# Editing a nanobody against a Halobacteriovorax response regulatory domain

The starting design is a 124-residue nanobody that sits across a loop and two helices of its target, a response regulatory domain-containing protein from unclassified Halobacteriovorax. All structures and binding effects here come from computation, not experiment.

Target sequence: MKFSGKMVLVVDDDERFIRLMKLYLEELDLIVESCESLKETYEVLDTYSPDLVLLDLNMTNEFGGEFLVLRNENKKLKKIPVCICSANQDYMIAKTVIDLGVNDYIVKPVEKDLLLKKVSKILKRSEV

Starting nanobody: QVQLVESGGGLVQAGGSLRLSCAASGRTFITYLSGWFRQAPGKEREFVAAIITRLGSTYYADSVKGRFTISRDNAKNTVYLQMNSLKPEDTAVYYCAADIRDLDSPSKRGHLYWGQGTQVTVSS

Predicted complex (target, then binder):
């Protein structure tokens, strides 16, 4: 299935991971943009509204879950679907942050078919 | 190098209170997220409470909301769990957990650390 004209924002400071996500999501005809920090993410979200955010929790010098707290307090940002994509294997602590309204969670390393399935599911809901 | 040590557990009658402490020790580190989990015999470990260090935002499992309070003393690198109106169902080993970046490590990312646990027993 193709999602031409829809945009995914990848929030992750790992350049190799960002390139891999662009490669995988190209199969869905998605526009893929990236941010390497939360500051950059907030600046981009002031300008554009993506159809999905892929959010890393474990970034250099910061905890990505802080985005979810601030998103949940902002009516505009709260409408943007979020999928967490993180190397953190023990998500018992992360469950509290996930309960702030995330749409899905993927553990790194990311398998292509699973990523495309989960992203497609989220984007189909936004078309309803 | 970073270690989490729980204290404050014990035996208490139903309706009573306990305060658990979890001290983080090591050379130099940044704590991003701290939390409490518990595990009763024969059950899976379950989430109790969490606090995000920078924002101070707190989160609780439904079963403890209104009775338990998580807080943090940043100067002491210690997180607390104040447990009031205790019930026999609260009986468990309580574990402290934290997402910590060890500044003496070459890694610039946080890693999950667990304490060894402290027993809380609530008698009816």
């Amino acid at each position: 299935m193709k999602f031409s004209g829809k945009m995914v924002l990848v929030v992750d400071d790992d350049e190799r991971f960002i390139r891999l996500m662009k490669l995988y999501l190209e199969e869905l005809d998605l526009i893929v943009e990236s941010c390497e920090s939360l500051k950059e993410t907030y600046e981009v979200l002031d300008t554009y509204s993506p159809d999905l955010v892929l959010l890393d929790l474990n970034m250099t010098n910061e905890f990505g879950g802080e985005f979810l707290v601030l998103r949940n307090e902002n009516k505009k940002l709260k409408k943007i679907p979020v999928c967490i994509c993180s190397a953190n294997q023990d998500y018992m602590i992360a469950k509290t942050v996930i309960d702030l309204g995330v749409n899905d969670y993927i553990v790194k390393p990311v398998e292509k078919d699973l990523l495309l399935k989960k992203v497609s599911k989220i984007l189909k809901r936004s078309e309803v | 190098q970073v270690q989490l040590v729980e204290s404050g557990g014990g035996l208490v009658q139903a309706g009573g209170s306990l305060r658990l402490s979890c001290a983080a020790s090591g050379r130099t580190f940044i704590t991003y997220l701290s939390g409490w989990f518990r595990q009763a015999p024969g059950k899976e470990r379950e989430f109790v409470a969490a606090i995000i260090t920078r924002l101070g935002s707190t989160y609780y499992a439904d079963s403890v909301k209104g009775r338990f309070t998580i807080s943090r003393d940043n100067a002491k690198n210690t997180v607390y769990l104040q447990m009031n109106s205790l019930k026999p169902e609260d009986t468990a080993v309580y574990y402290c957990a934290a997402d910590i970046r060890d500044l003496d490590s070459p890694s610039k990312r946080g890693h999950l650390y667990w304490g060894q646990g402290t027993q809380v027993t609530v008698s009816s």

Numbering runs sequentially along each chain, without an antibody scheme. CDR1 and CDR3 hold the target loop from N58 to F63, with binder R109 forming salt bridges to target D13 and D56. CDR2 meets the helix bearing E66 and V69, while the framework covers target M92, I93 and T96.

Each candidate is built from and compared with the best design so far, called the template. All edits are in the binder.

## Y to D at position 32, L to D at 55, L to A at 112

Problem: What happens when two bulky side chains become acidic and a third shrinks?

Solution: Predicted affinity falls sharply, and no reliable pose emerges. In the template, Y32 lies against target N61, E62 and F63, L55 against E66 and V69, and L112 against D90 and I93. Carboxylates near the target's glutamates could be repelled, but the three effects cannot be separated.

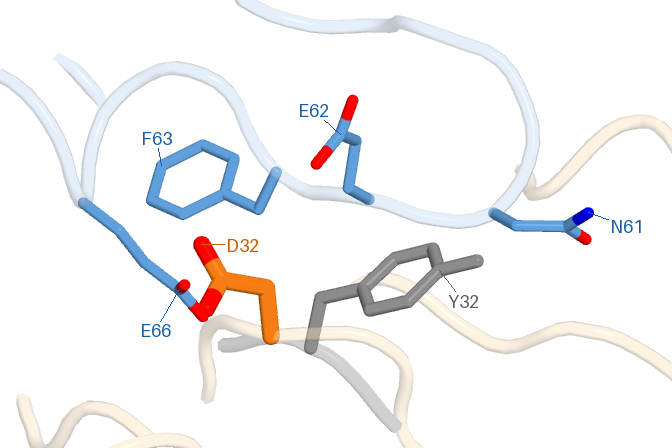
Y to D at position 32, overlaid on the earlier pose near target N61, E62, F63 and E66, with the old side chain gray, the new orange and the target blue. Dashes in these pictures mark polar contacts in a single prediction; the text counts only contacts that most of the models share.

## Y to T at position 32, G to T at 110

Problem: Can threonine serve in both CDR1 and CDR3?

Solution: Predicted affinity drops steeply, leaving the pose uncertain. Threonine offers less surface than Y32 to the target loop. It may also crowd position 110, where glycine's backbone hydrogen-bonds to target N58.

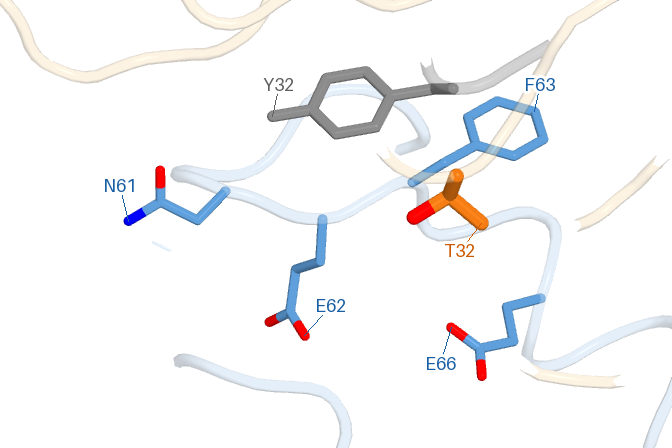
Y to T at position 32, with target N61, E62, F63 and E66.

## R to L at position 54, G to D at 110

Problem: How does removing a positive charge and adding a negative one play out?

Solution: The fall in predicted affinity is large, with no trustworthy pose. Leucine cannot make R54's salt bridge to target E66, and D110 adds charge beside an already acidic surface. Either could contribute.

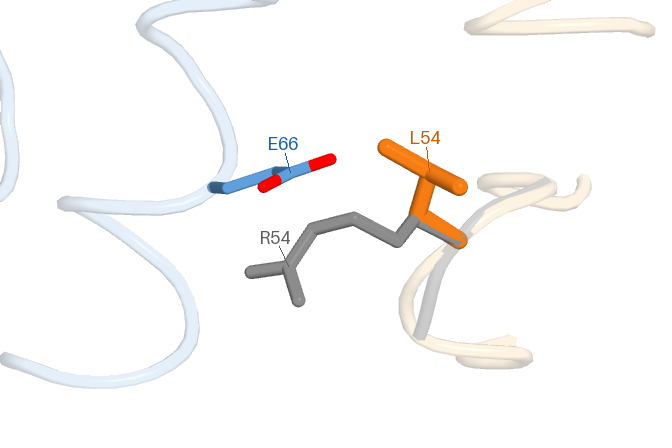
R to L at position 54, overlaid on the earlier pose beside target E66.

## Y to V at position 59, D to F at 99, K to P at 108

Problem: What follows when CDR2 loses a ring and CDR3 trades two charges for nonpolar residues?

Solution: Predicted affinity rises, and this candidate becomes the template. Binder D99 only grazed target F63, whereas F99 nestles against N58, F63 and I93, plausibly filling a largely hydrophobic site. P108 keeps the backbone hydrogen bond to target N61, and V59 touches target D99 where tyrosine touched L100. Binder Y32 also gains a hydrogen bond to the target's E62 backbone. Credit belongs to the set.

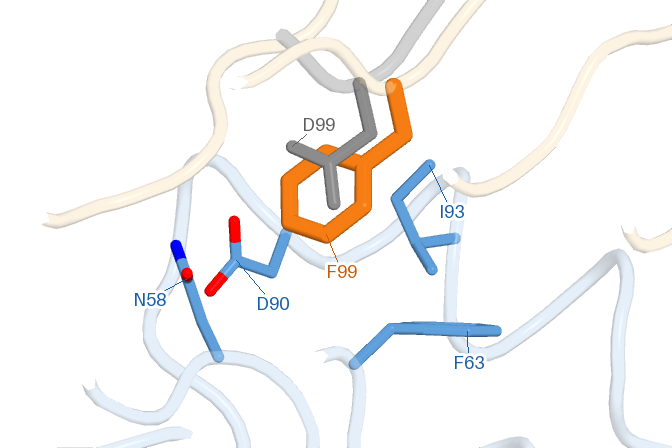
D to F at position 99, with target N58, F63, D90 and I93.

## I to Q at position 52, G to L at 110

Problem: What comes of a polar residue in CDR2 and a larger one in CDR3?

Solution: Predicted affinity falls, and the binder docks differently. Q52 leaves target F63 for V69 and E66, hydrogen-bonding to the latter's backbone. L110 meets F63 instead of bonding to N58. The new contacts apparently do not repay the lost arrangement.

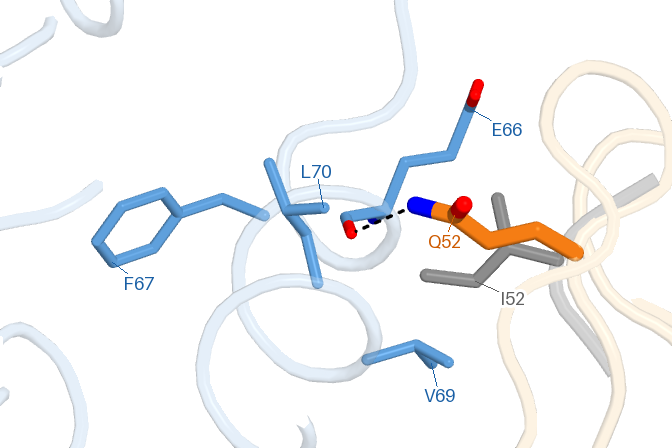
I to Q at position 52, with the old binder overlaid on the new pose near target E66, F67, V69 and L70.

## V to Y at position 59, F to Y at 99

Problem: How do tyrosines fare in CDR2 and CDR3?

Solution: They lower predicted affinity. Y59 returns to target L100. Y99 gains a hydrogen bond to target N58 and keeps F63 but loses I93, suggesting that nonpolar packing may matter more here than an extra polar bond.

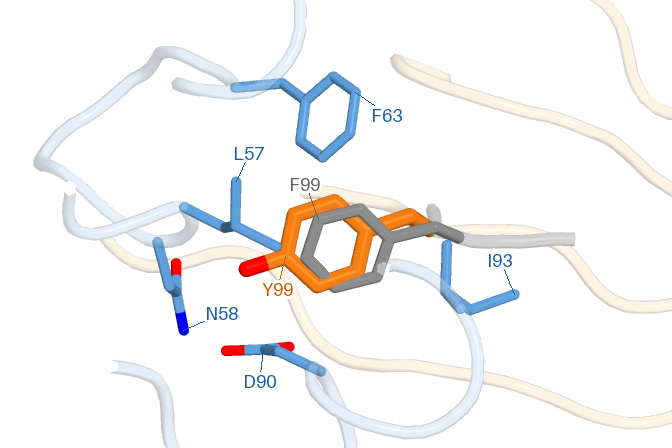
F to Y at position 99, with target L57, N58, F63, D90 and I93.

## V to S at position 59, F to Q at 99

Problem: What if the same positions become polar and nonaromatic?

Solution: Predicted affinity falls a long way. S59 has no lasting contact, Q99 retains only target F63, and binder Y32 loses its bond to the target's E62 backbone. Glutamine probably fills the ring's site poorly.

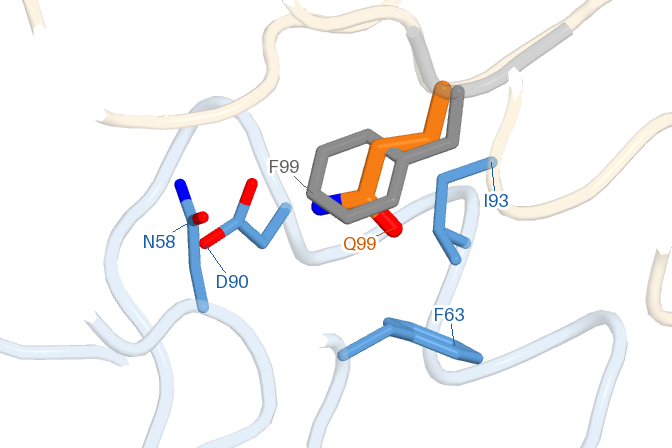
F to Q at position 99, with target N58, F63, D90 and I93.

## T to V at position 53, H to Q at 111

Problem: What do these modest swaps in CDR2 and CDR3 change?

Solution: Predicted affinity rises, so both enter the template. Neither position steadily touches the target before or after. Elsewhere, binder L33 exchanges target I93 for F63, and R109 loses its packing against N58. The contacts do not explain the gain.

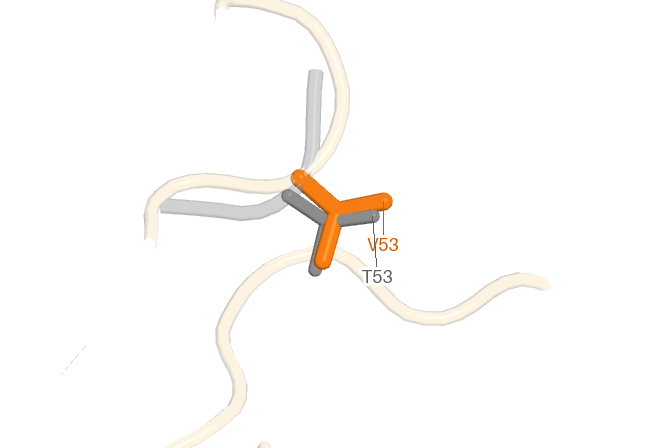
T to V at position 53, with no target residue close enough to draw.

## A to V at position 50, S to T at 57

Problem: What does a little more bulk do in CDR2?

Solution: It raises predicted affinity, and both edits carry forward. V50 reaches target T96, which alanine did not steadily touch, while T57 keeps serine's contact with V69. Binder L33 regains target I93. Snugger packing may outweigh a newly close pair of like charges, binder D62 and target D99.

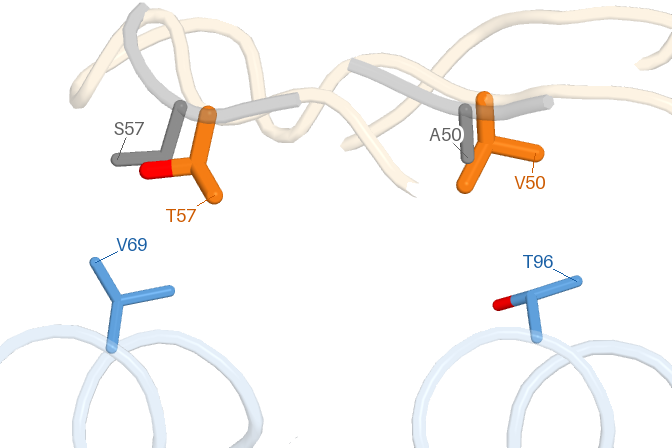
A to V at position 50 and S to T at 57, with target T96 and V69.

## Y to L at position 32, T to N at 57

Problem: Can leucine replace the CDR1 ring while CDR2 takes an amide?

Solution: Predicted affinity suffers a large fall. L32 still touches target N61 and E62 but loses F63 and tyrosine's hydrogen bonds to the N61 and E62 backbone. N57 keeps V69 and adds a bond to target E73, evidently too little compensation. Binder F37 and F47 also leave target T96.

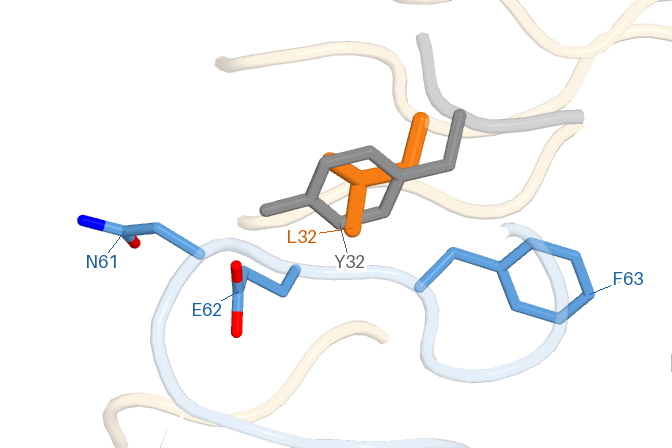
Y to L at position 32, with target N61, E62 and F63.

## L to F at position 55, T to V at 57

Problem: How does CDR2 respond to a ring and the loss of a hydroxyl?

Solution: Predicted affinity declines. F55 covers the same target residues as leucine, E66, V69 and L70, and V57 stays on V69. Binder I52 moves from target F63 to V69, which may matter, but the contacts offer no clear cause.

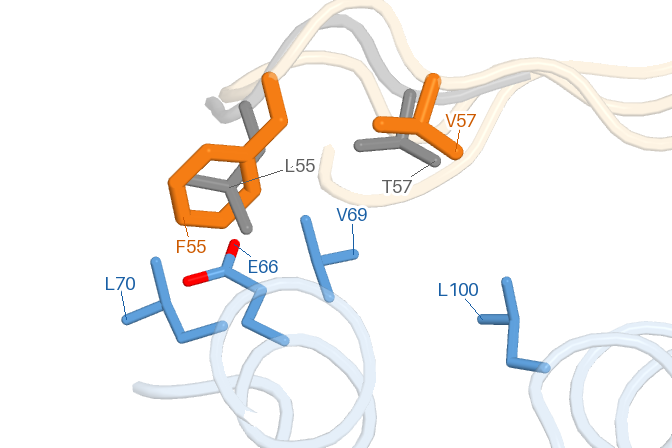
L to F at position 55 and T to V at 57, with target E66, V69, L70 and L100.

## Y to N at position 32, T to S at 57, L to A at 112

Problem: What happens when a side chain shrinks in every CDR?

Solution: Down goes predicted affinity, by a wide margin. N32 keeps only target F63, A112 no longer reaches I93, and S57 remains on V69. Binder P108 loses its backbone bond to target N61, suggesting a looser grip on the loop.

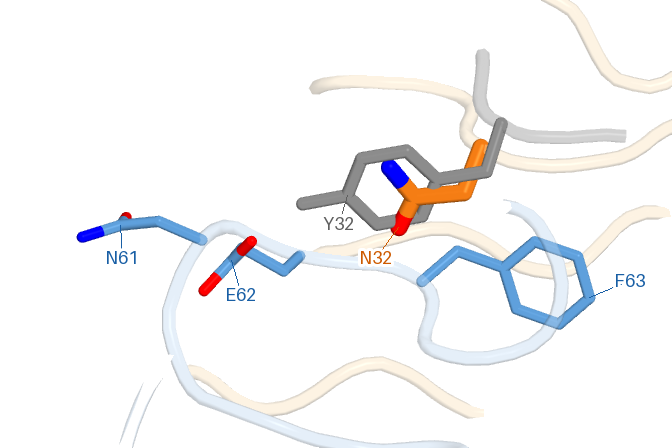
Y to N at position 32, with target N61, E62 and F63.

## V to Y at position 59, F to I at 99, G to P at 110

Problem: How does a CDR2 tyrosine combine with isoleucine and proline in CDR3?

Solution: Predicted affinity falls heavily, and the pose shifts. Y59 adds target N72 and E73 to its L100 contact, but I99 loses N58. P110 rests against target N58 and F63 without glycine's hydrogen bond, consistent with proline lacking a backbone NH. Binder Y32 loses both bonds to the target backbone.

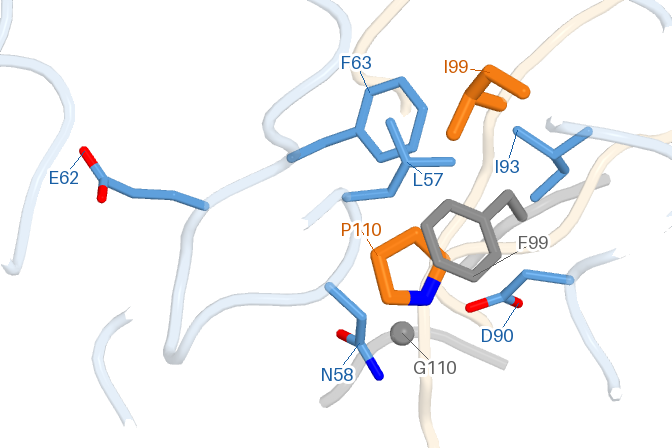
F to I at position 99 and G to P at 110, with target L57, N58, E62, F63, D90 and I93.

## L to F at position 33, F to T at 99

Problem: Can a phenylalanine move from CDR3 to CDR1?

Solution: The exchange sends predicted affinity far lower. F33 adds target T96 to leucine's F63 and I93 contacts, but T99 gives up N58 and F63 and only brushes I93. The new ring apparently cannot replace the old one.

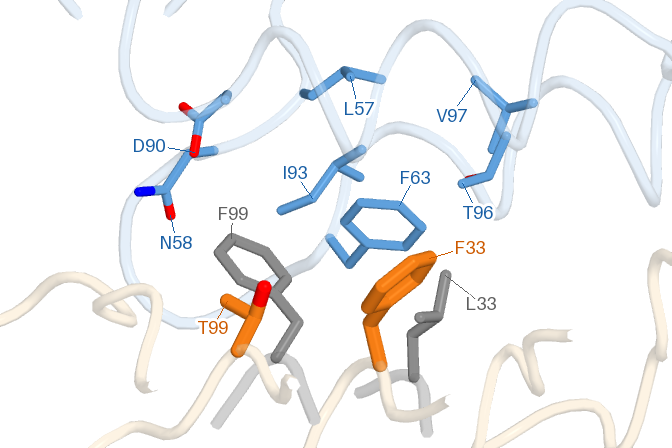
L to F at position 33 and F to T at 99, with target L57, N58, F63, D90, I93, T96 and V97.

## R to Y at position 54, R to H at 109

Problem: What if two arginines become aromatic residues?

Solution: Predicted affinity plunges. Y54 touches target E66 without a salt bridge. H109 lies against target N58 and M59, but trades the D13 salt bridge for a hydrogen bond and loses the bond to N58's backbone. These acidic sites probably prefer full positive charges.

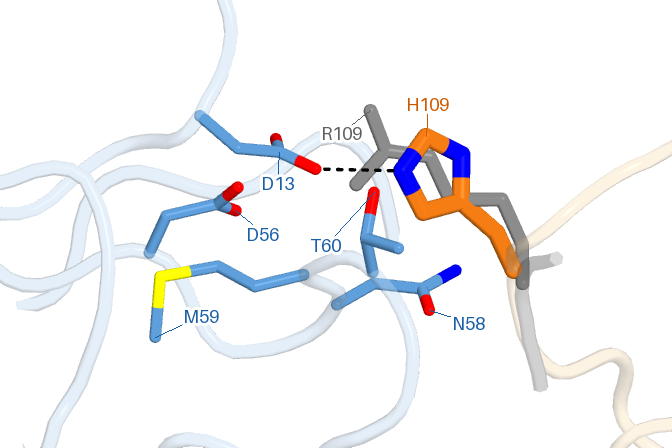
R to H at position 109, with target D13, D56, N58, M59 and T60.

## L to Y at position 55, G to N at 110

Problem: How do larger, polar side chains suit CDR2 and CDR3?

Solution: A steep fall in predicted affinity accompanies a shifted pose. Y55 leaves target V69 and L70, merely skimming Y42 and E66. N110 bonds to the target backbone at M59 and E62 instead of N58, and binder Y32 loses its two backbone bonds. Added bulk may be displacing the binder.

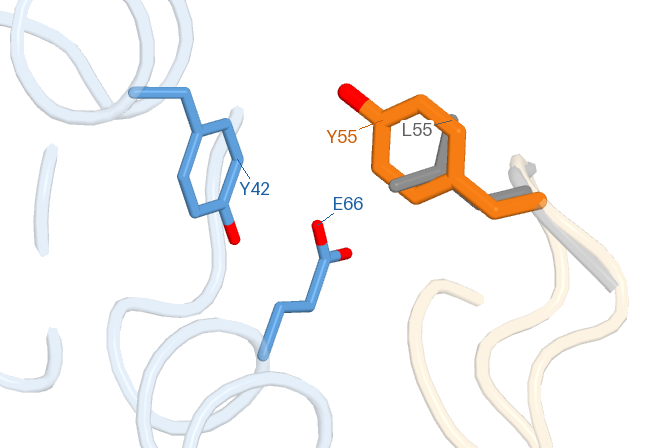
L to Y at position 55, with the old binder overlaid on the new pose near target Y42 and E66.

## L to K at position 33, V to P at 59

Problem: What results from lysine in CDR1 and proline in CDR2?

Solution: Predicted affinity is much lower, with no dependable pose. Lysine would put charge where L33 meets nonpolar target F63 and I93. Proline might distort the strand that holds V59 against target L100.

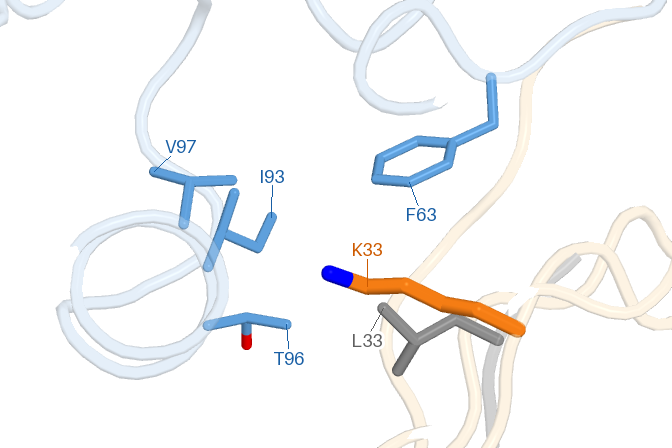
L to K at position 33, with target F63, I93, T96 and V97.

## Y to F at position 32, R to S at 101

Problem: What happens when CDR1 loses a hydroxyl and CDR3 an arginine?

Solution: Predicted affinity falls. F32 lies against target N61, E62 and F63 but lacks tyrosine's hydrogen bonds, while S101 scarcely reaches N61, to which arginine bonded. Binder F37 and F47 also lose target T96. The fall is milder than with nonaromatic residues at 32, hinting that the ring helps, though the accompanying edits differ.

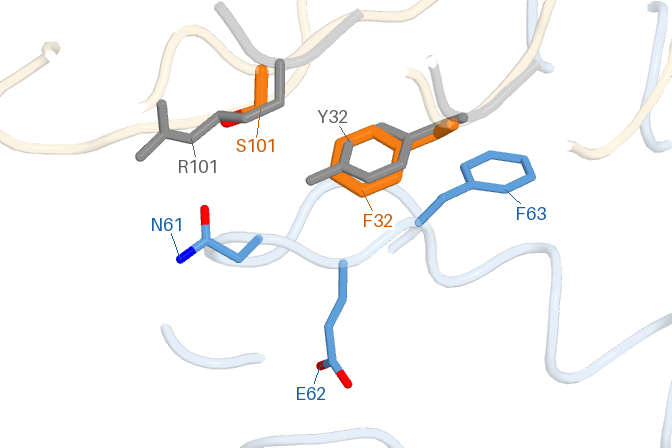
Y to F at position 32 and R to S at 101, with target N61, E62 and F63.

## The final design

The best design carries V50, V53, T57, V59, F99, P108 and Q111. Its predicted affinity is far above the starting design's, and its interface is modelled with confidence.

Final nanobody: QVQLVESGGGLVQAGGSLRLSCAASGRTFITYLSGWFRQAPGKEREFVAVIIVRLGTTVYADSVKGRFTISRDNAKNTVYLQMNSLKPEDTAVYYCAAFIRDLDSPSPRGQLYWGQGTQVTVSS

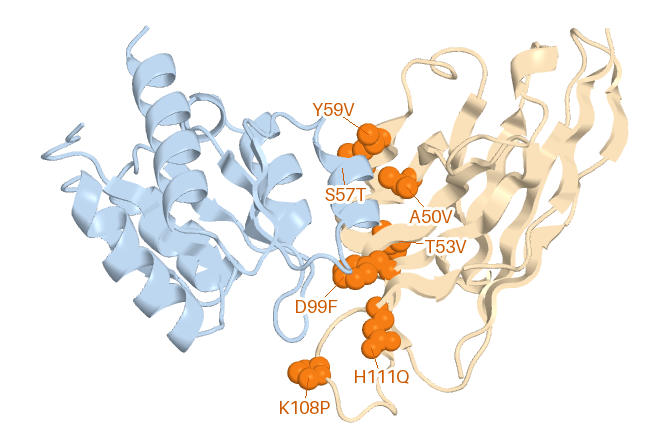
The final complex, with the target pale blue, the binder pale orange and side chains that differ from the start as orange spheres.

## What this target wants

Because edits came in groups, preferences at single positions are inferences. The predictions favor a nonpolar core around target F63 and I93, supplied by binder F99, L33, I52 and L112. Binder F37, F47, V50 and W114 extend it over target M92 and T96. Moderate-sized L55, T57 and V59 suit target V69, L70 and L100.

Around that core, the predictions favor precise polar partners. Binder Y32 offers both a ring and hydrogen bonds to the target loop, R101 and the P108 backbone hold target N61, and G110 fits against N58. Binder R54 and R109 supply positive charge for target E66 and D13.

The predictions argue against adding a side chain at 110, removing the ring at 32 or 99, charging the nonpolar core, enlarging L55 or giving up the salt bridges. A new hydrogen bond seems a poor trade when it costs packing or moves the binder off the target loop.